The target was a HypC/HybG/HupF family chaperone from an Acidimicrobiaceae bacterium, one of a group of small proteins that help assemble hydrogenases. The site on it was a largely hydrophobic surface of strands and loops, with a few polar side chains, and the binder was a nanobody. All structures and binding outcomes here were estimated by computation, and none was measured.

Target sequence: MCVSVLAKVLEVDGPVAWVDIAGQRRGYNALLFPEVTLGDRVLVHAGMVIQILDDNEAEEVEAAIKELQDIDKTWGQIDPVLESE

Starting nanobody: QVQLQESGGGLVQAGGSLRLSCAASGTTFSLYYMGWYRQAPGKERELVAGIFDDGSTFYADSVKGRFTISRDNAKNTVYLQMNSLKPEDTAVYYCAVVEESEDDPAKFFAYWGQGTQVTVSS

Computed backbone of the complex, before any changes:
């Protein structure tokens, strides 16, 4: 079962973007977005980068995740896509 | 080499519907991912909807409930049914495809279509 996740690019190695997801380094194929570079915020899904977000979009997504986490403490399960449902 | 041909774009009034198609030719392998992206003038290209080979889908929040992505694996074709269209949906729509390499299943190739214009008048 695959989910979309917000991630920050730490390193680009050929077709692979190495990203940080909640403090863990993971590699995702970035073939659709060869322009991806260090520091980019991206959406990843099913082993690949599916979108590059600009800084404003990424900040809005992060803020929404934090707001949901503050409200939804009784649900118990965090959607891996942005740490919320 | 894989070639992508988008079709189904055009001019439509707000509230109307269009169905986009993207046919992939020149491939002998399964298509891992097929997706629709759009770019309005002066804006960055954005993800609209994607569908993976296992049938899982992803939609941008702005189109959820109005757009439906589907694929026909026998024809290597992805579709985007666009209902309740708004002027904000006006953009060039691009098909994107990722295929798995026959030689190395951890190796993938990516392709973009030429784009089809969708214009939604108020």

Residues are numbered sequentially along each chain, not by an antibody scheme. The starting nanobody used its three binding loops, CDR1, CDR2 and CDR3, along with part of its framework, to cover the target's Leu31 to Phe33 and the stretch from His45 to Gln51. Each step edited the best design so far, called the current lead, and was compared with it.

The first step changed the nanobody's valine 98 to alanine. This CDR3 valine had rested against the target's Leu32 and Met48. Predicted binding was weaker, and the starting design remained the lead. The variant could not be placed on the target with confidence, so its contacts were unknown. Alanine lacks valine's branches and probably left a gap between those hydrophobic side chains.

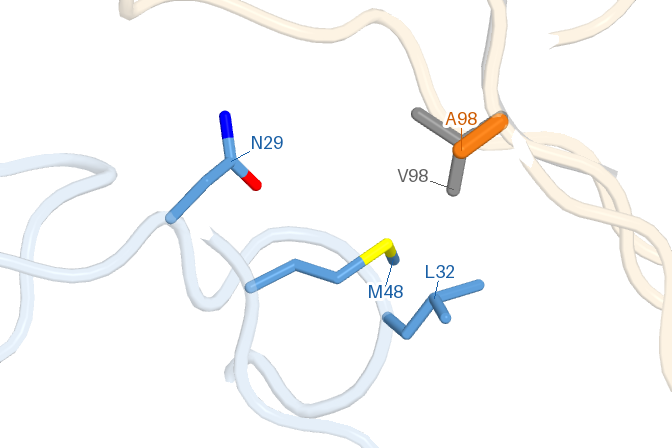
Valine 98 to alanine beside the target's Asn29, Leu32 and Met48, with the old side chain gray, the new one orange and target residues blue. The close-ups each come from a single predicted structure, whose polar contacts are dashed; the text counts only contacts that most of the models share.

In CDR2, aspartate 54 was changed to tyrosine. The aspartate had only grazed the target's Cys2. This variant came out behind in the prediction and was dropped. No reliable arrangement of the complex emerged, and so slight an original contact did not explain the loss, though a bulky ring may have been hard to accommodate.

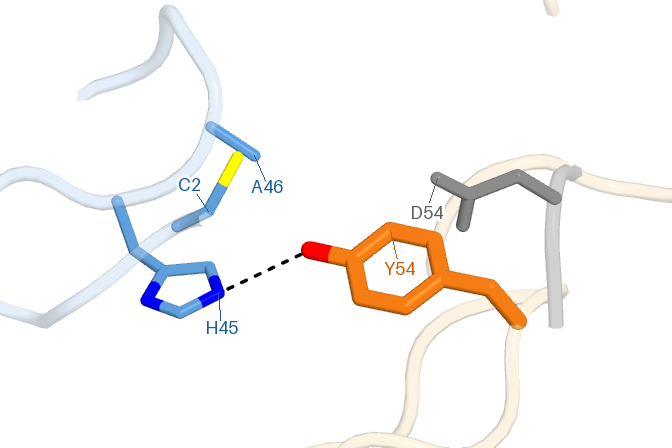
Aspartate 54 to tyrosine, with the target's Cys2, His45 and Ala46.

Next came valine 97 to methionine, at a CDR3 position that made only glancing contact with the target's Leu32. Predicted binding was about the same, and the lead stood. Methionine reached Leu32 no better, so its extra length apparently found nothing to grip. Elsewhere, the nanobody's Leu47 lost its packing against the target's Ile50, and its Ala96 lost that against Leu32, without evident cost.

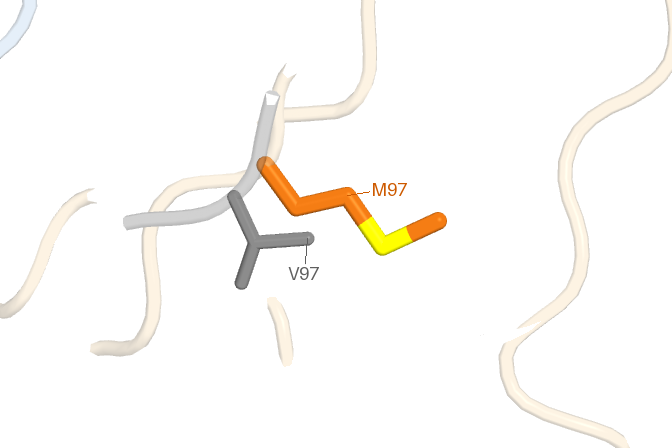
Valine 97 to methionine, with no target residue near enough to be drawn.

One step combined tyrosine 33 to leucine, phenylalanine 52 to isoleucine, phenylalanine 58 to isoleucine and tyrosine 111 to lysine. Tyr33 in CDR1 had lain against the target's Leu32, Met48 and Ile50. In CDR2, Phe52 had covered His45, Ala46 and Met48, and Phe58 had met Ser4 and Ile50, while Tyr111 in CDR3 had just brushed Leu32. The combination fell behind in the prediction and was discarded. Its position on the target was uncertain. Removing so many aromatic rings may have spoiled the fit, but no single edit could be blamed.

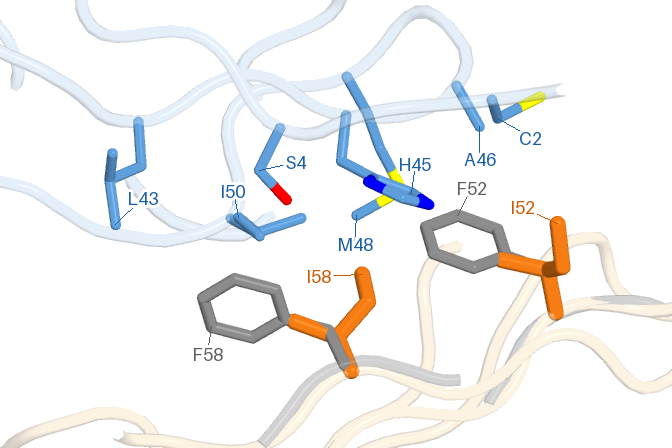
Phenylalanine 58 to isoleucine and phenylalanine 52 to isoleucine, laid onto the earlier design's pose, with target residues including Ser4, His45, Met48 and Ile50.

Phenylalanine 58 to aspartate was then tried alone, replacing the ring that had leaned on the target's Ser4 and Ile50. Predicted binding was stronger, and this variant became the current lead. Asp58 formed hydrogen bonds with the target's Ser4 and His45 while packing against His45 and Ile50. The likely reason was that a serine hydroxyl and a histidine ring offer polar partners that a carboxylate can use and a phenyl ring cannot.

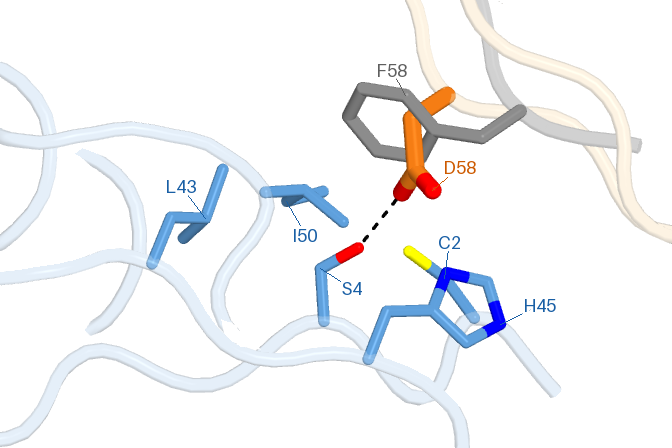
Phenylalanine 58 to aspartate among target residues including Ser4, His45 and Ile50.

The following step changed tyrosine 33 to arginine, where the nanobody's ring had spanned the target's Leu32, Met48 and Ile50. Predicted binding was much weaker, so the tyrosine stayed. The modelling gave no trustworthy complex. Arginine would probably have traded a broad, flat packing surface for a charge among nonpolar side chains, with nothing there to compensate for the water it shed.

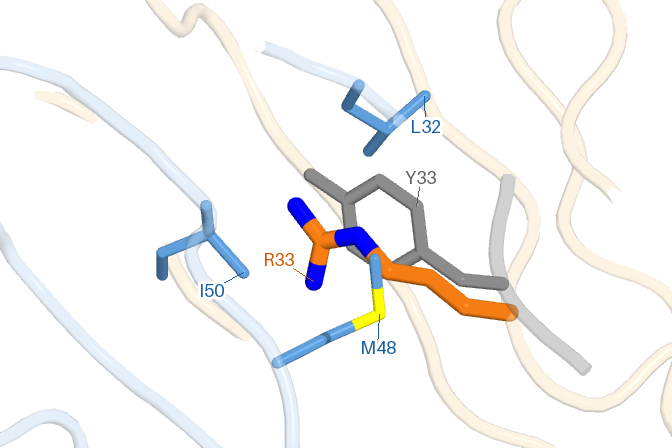
Tyrosine 33 to arginine, facing the target's Leu32, Met48 and Ile50.

In CDR1, the nanobody's leucine 31 was changed to isoleucine. The leucine had made no consistent contact with the target. The variant came out ahead in the prediction and took over as the current lead, now carrying Ile31 and Asp58. Isoleucine made no consistent contact either, so the interface did not explain the gain. An effect on the loop's shape was possible but unproven.

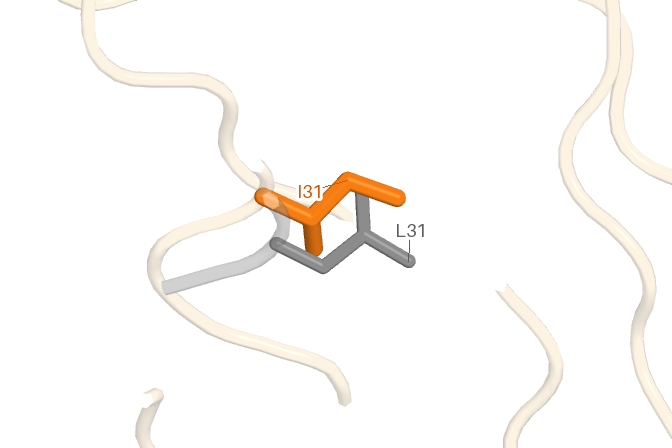
The nanobody's leucine 31 to isoleucine, with no target residue close enough to appear.

Glutamate 100 to glutamine removed a negative charge from a CDR3 position with no lasting hold on the target. The prediction was essentially unchanged, and the edit was not kept. Gln100 also lacked a regular partner, which suggested that the charge here mattered little.

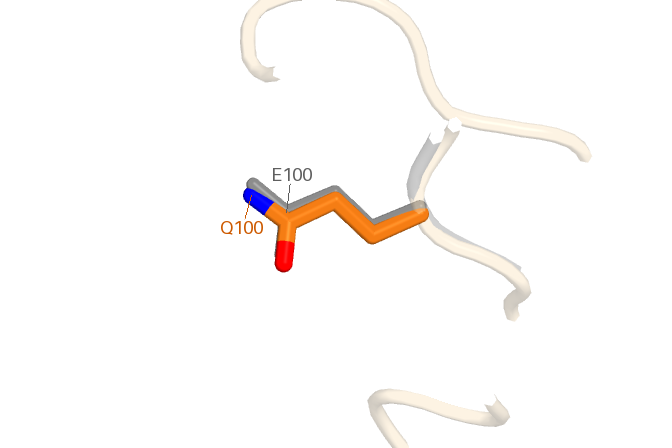
Glutamate 100 to glutamine, with no target residue within drawing range.

Another step returned to CDR2 with aspartate 58 to phenylalanine. The aspartate had hydrogen-bonded to the target's Ser4 and His45 and packed against His45 and Ile50. This reversal came out far behind in the prediction, and Asp58 was retained. The restored ring touched the target's Ser4, Leu43 and Ile50 but made neither hydrogen bond. Hydrophobic contact apparently could not substitute for polar pairing at this spot.

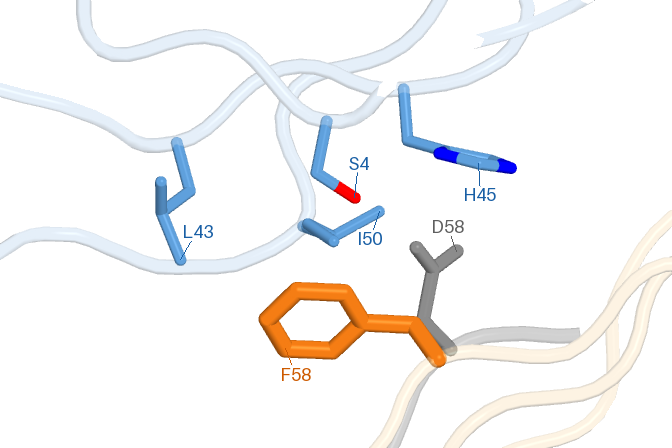
Aspartate 58 to phenylalanine, with the target's Ser4, Leu43, His45 and Ile50.

Aspartate 58 to valine replaced the same partner of the target's Ser4, His45 and Ile50 with a compact nonpolar side chain. Predicted binding weakened, and the lead was kept. Valine still packed against His45 and Ile50, but the hydrogen bonds were gone. Because the packing partners were preserved, the comparison pointed to polarity, more than size alone, as aspartate's advantage.

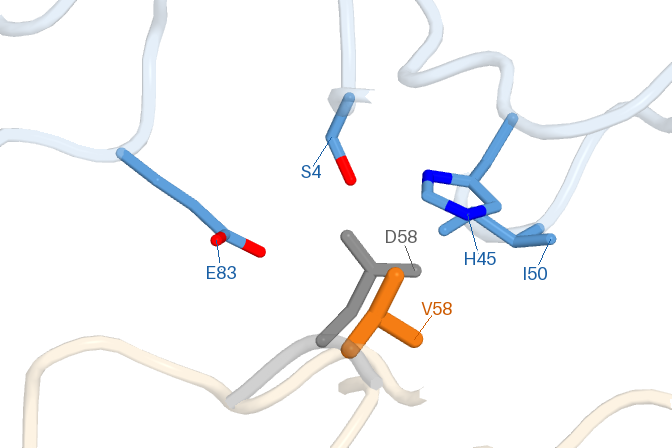
Aspartate 58 to valine, near the target's Ser4, His45, Ile50 and Glu83.

A combined step made aspartate 54 to valine, aspartate 58 to leucine, valine 97 to tyrosine and valine 98 to phenylalanine. In the current lead, Asp54 had no regular contact, and Asp58 engaged the target's Ser4, His45 and Ile50. Val97 skimmed Leu32, and Val98 sat against Leu32 and Met48. Predicted binding was far weaker, and none of these edits was carried forward. No dependable binding orientation was found. Lost polar pairing at position 58 and crowding at position 98 were both plausible causes, but they could not be separated from the other changes.

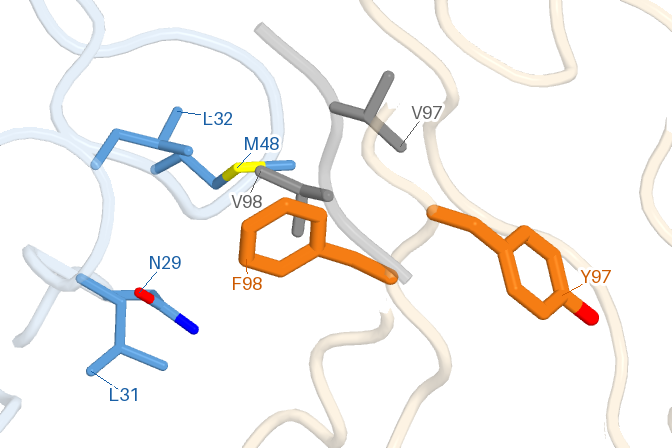
Valine 98 to phenylalanine and valine 97 to tyrosine, with the target's Asn29, Leu31, Leu32 and Met48.

The next step joined tyrosine 32 to histidine in CDR1 with glutamate 100 to glutamine, serine 101 to aspartate and phenylalanine 108 to tryptophan in CDR3. Tyr32 had hydrogen-bonded to the backbone of the target's Ala46 and packed against Met48. Glu100 and Ser101 had no regular partners, and Phe108 only just reached the target's Asn29 and Leu31. The variant came out ahead in the prediction, and all four edits entered the current lead.

The nanobody's His32 kept the backbone hydrogen bond but lost the Met48 packing, while Gln100 and Asp101 still lacked steady contacts. Trp108 settled against the target's Asn29, Gly47 and Met48. A larger ring lying over glycine, which has no side chain to obstruct it, offered a plausible explanation. Tryptophan was not tested alone, however, so the gain belonged to the group.

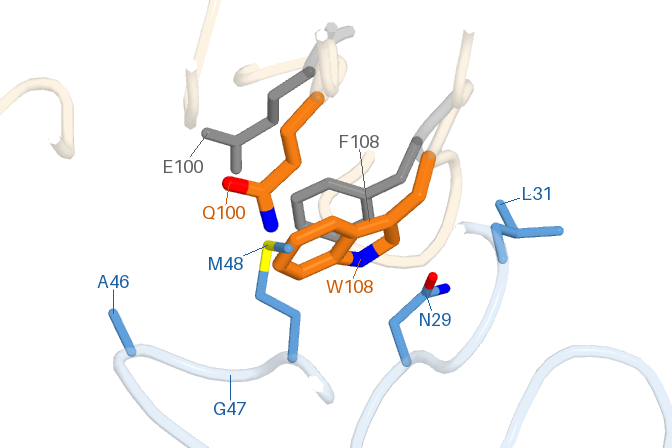
Phenylalanine 108 to tryptophan and glutamate 100 to glutamine, with target residues including Asn29, Gly47 and Met48.

Valine 98 to proline revisited the CDR3 side chain that sat against the target's Leu32 and Met48. Binding was predicted to be much weaker, and valine stayed. The complex could not be modelled with confidence. Proline restricts the backbone and lacks an amide hydrogen, so it may have distorted CDR3. Together with the earlier substitutions, this suggested a need for valine's particular shape.

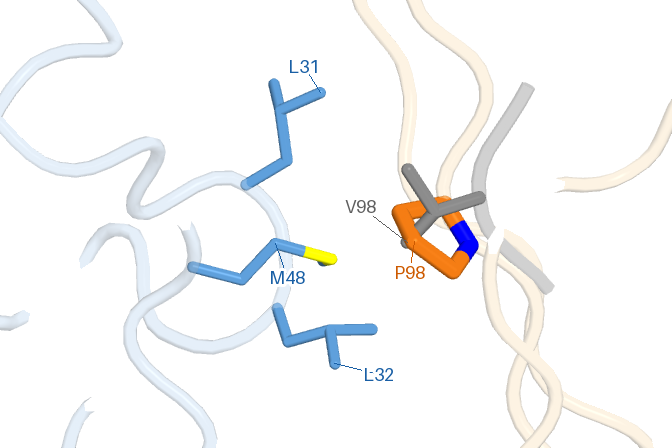
Valine 98 to proline, beside the target's Leu31, Leu32 and Met48.

Phenylalanine 52 to histidine, aspartate 58 to serine, tryptophan 108 to aspartate and tyrosine 111 to isoleucine were made together. Phe52 had covered the target's His45, Ala46 and Met48. In this lead, Asp58 hydrogen-bonded to His45 and packed against it and Ile50. Trp108 lay over Asn29, Gly47 and Met48, and Tyr111 lightly touched Leu32. The set fell far behind in the prediction and was rejected, with no convincing placement on the target. Making both Phe52 and Trp108 more polar may have stripped hydrophobic cover from the target's Met48, although the individual effects were unresolved.

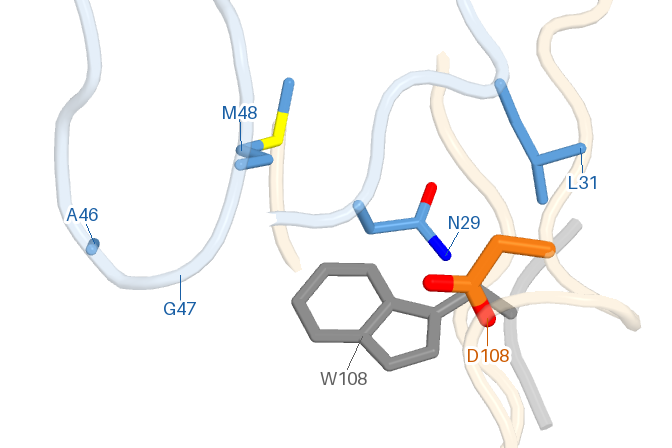
Tryptophan 108 to aspartate, laid onto the earlier design's pose, with target residues including Asn29, Gly47 and Met48.

Serine 56 to phenylalanine enlarged a CDR2 residue that had made only faint contact with the target's His45. Predicted binding was weaker, leaving the current lead in place. The new ring packed against the target's Cys2, Val3 and His45, but the nanobody's Asp58 lost its hydrogen bond to His45 and its packing against His45 and Ile50. The added contacts seemed to have displaced more valuable ones nearby.

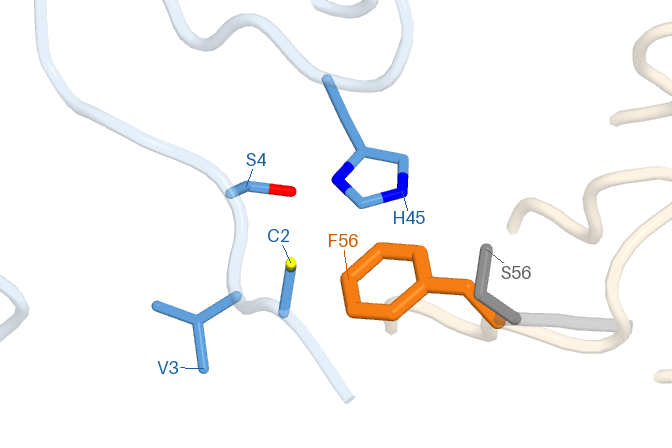
Serine 56 to phenylalanine, with the target's Cys2, Val3, Ser4 and His45.

In CDR3, phenylalanine 109 was changed to tryptophan, at a position that had merely brushed the target's Leu31. The variant came out about level in the prediction and was not adopted. Tryptophan touched Leu31 just as lightly, so the larger ring apparently found no additional surface to cover.

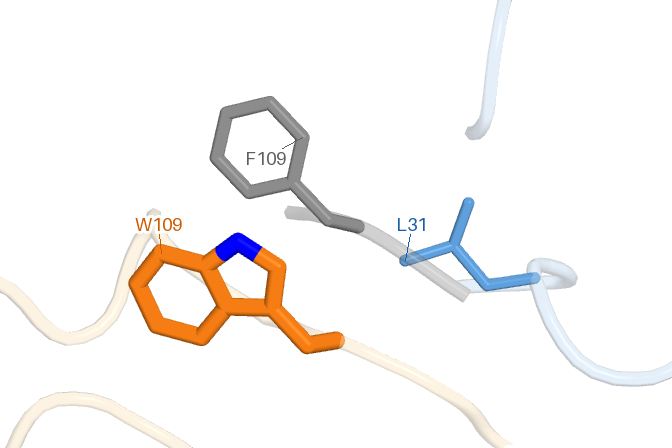
Phenylalanine 109 to tryptophan, next to the target's Leu31.

Aspartate 58 to serine was also tried alone, replacing the side chain that hydrogen-bonded to the target's His45 and packed against His45 and Ile50. Predicted binding hardly changed, and aspartate was retained. Ser58 hydrogen-bonded to the target's Ser4, while the nanobody's Ser56 picked up a hydrogen bond to His45. This suggested that the spot needed small polar partners and that a negative charge was optional. It also made serine an unlikely main cause of the loss in the earlier combination.

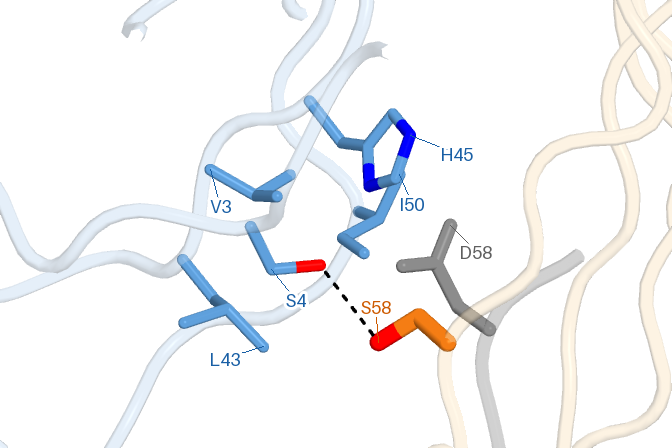
Aspartate 58 to serine, among target residues including Ser4, His45 and Ile50.

The best design overall carried leucine 31 to isoleucine, tyrosine 32 to histidine, phenylalanine 58 to aspartate, glutamate 100 to glutamine, serine 101 to aspartate and phenylalanine 108 to tryptophan. It came out far ahead of the starting nanobody in the prediction, though its modelled interface was only moderately confident.

Final nanobody: QVQLQESGGGLVQAGGSLRLSCAASGTTFSIHYMGWYRQAPGKERELVAGIFDDGSTDYADSVKGRFTISRDNAKNTVYLQMNSLKPEDTAVYYCAVVEQDEDDPAKWFAYWGQGTQVTVSS

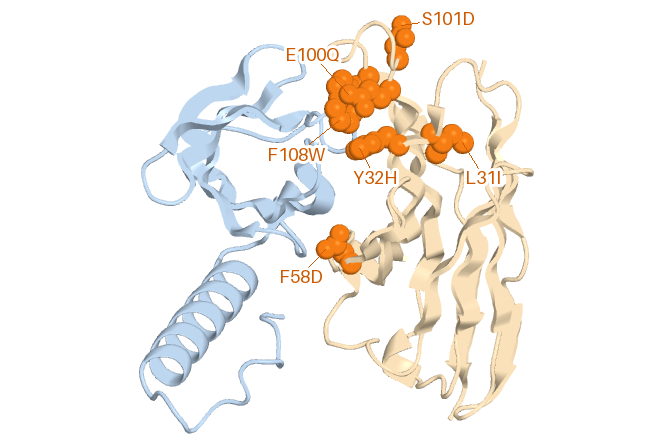
The whole final complex, with the target pale blue, the nanobody pale orange and the side chains that differ from the start as orange spheres.

The predictions favored a binder that covered the target's Leu32, Met48 and Ile50 with well-fitted hydrophobic side chains. The nanobody supplied an aromatic Tyr33 and a compact, branched Val98, each supported by single edits. Phe52 and Trp108 added rings around Met48, though these were changed only in combinations. In the framework, which no step edited, Tyr37 and Trp112 packed against the target's Phe33 and hydrogen-bonded to the backbone of Ile50 and Leu32, respectively. At position 32, both tyrosine and histidine could hydrogen-bond to the backbone of the target's Ala46.

Beside the target's Ser4 and His45, the predictions favored a small hydrogen-bonding residue at the nanobody's position 58, either aspartate or serine. They disfavored nonpolar side chains there, bulky rings at positions 54 and 56, arginine at position 33, and alanine or proline at position 98. One possible repulsion remained untested, between the nanobody's Glu46 and the target's nearby Glu57. Overall, the predictions favored snug nonpolar packing across the center of the site and small polar partners beside its serine and histidine.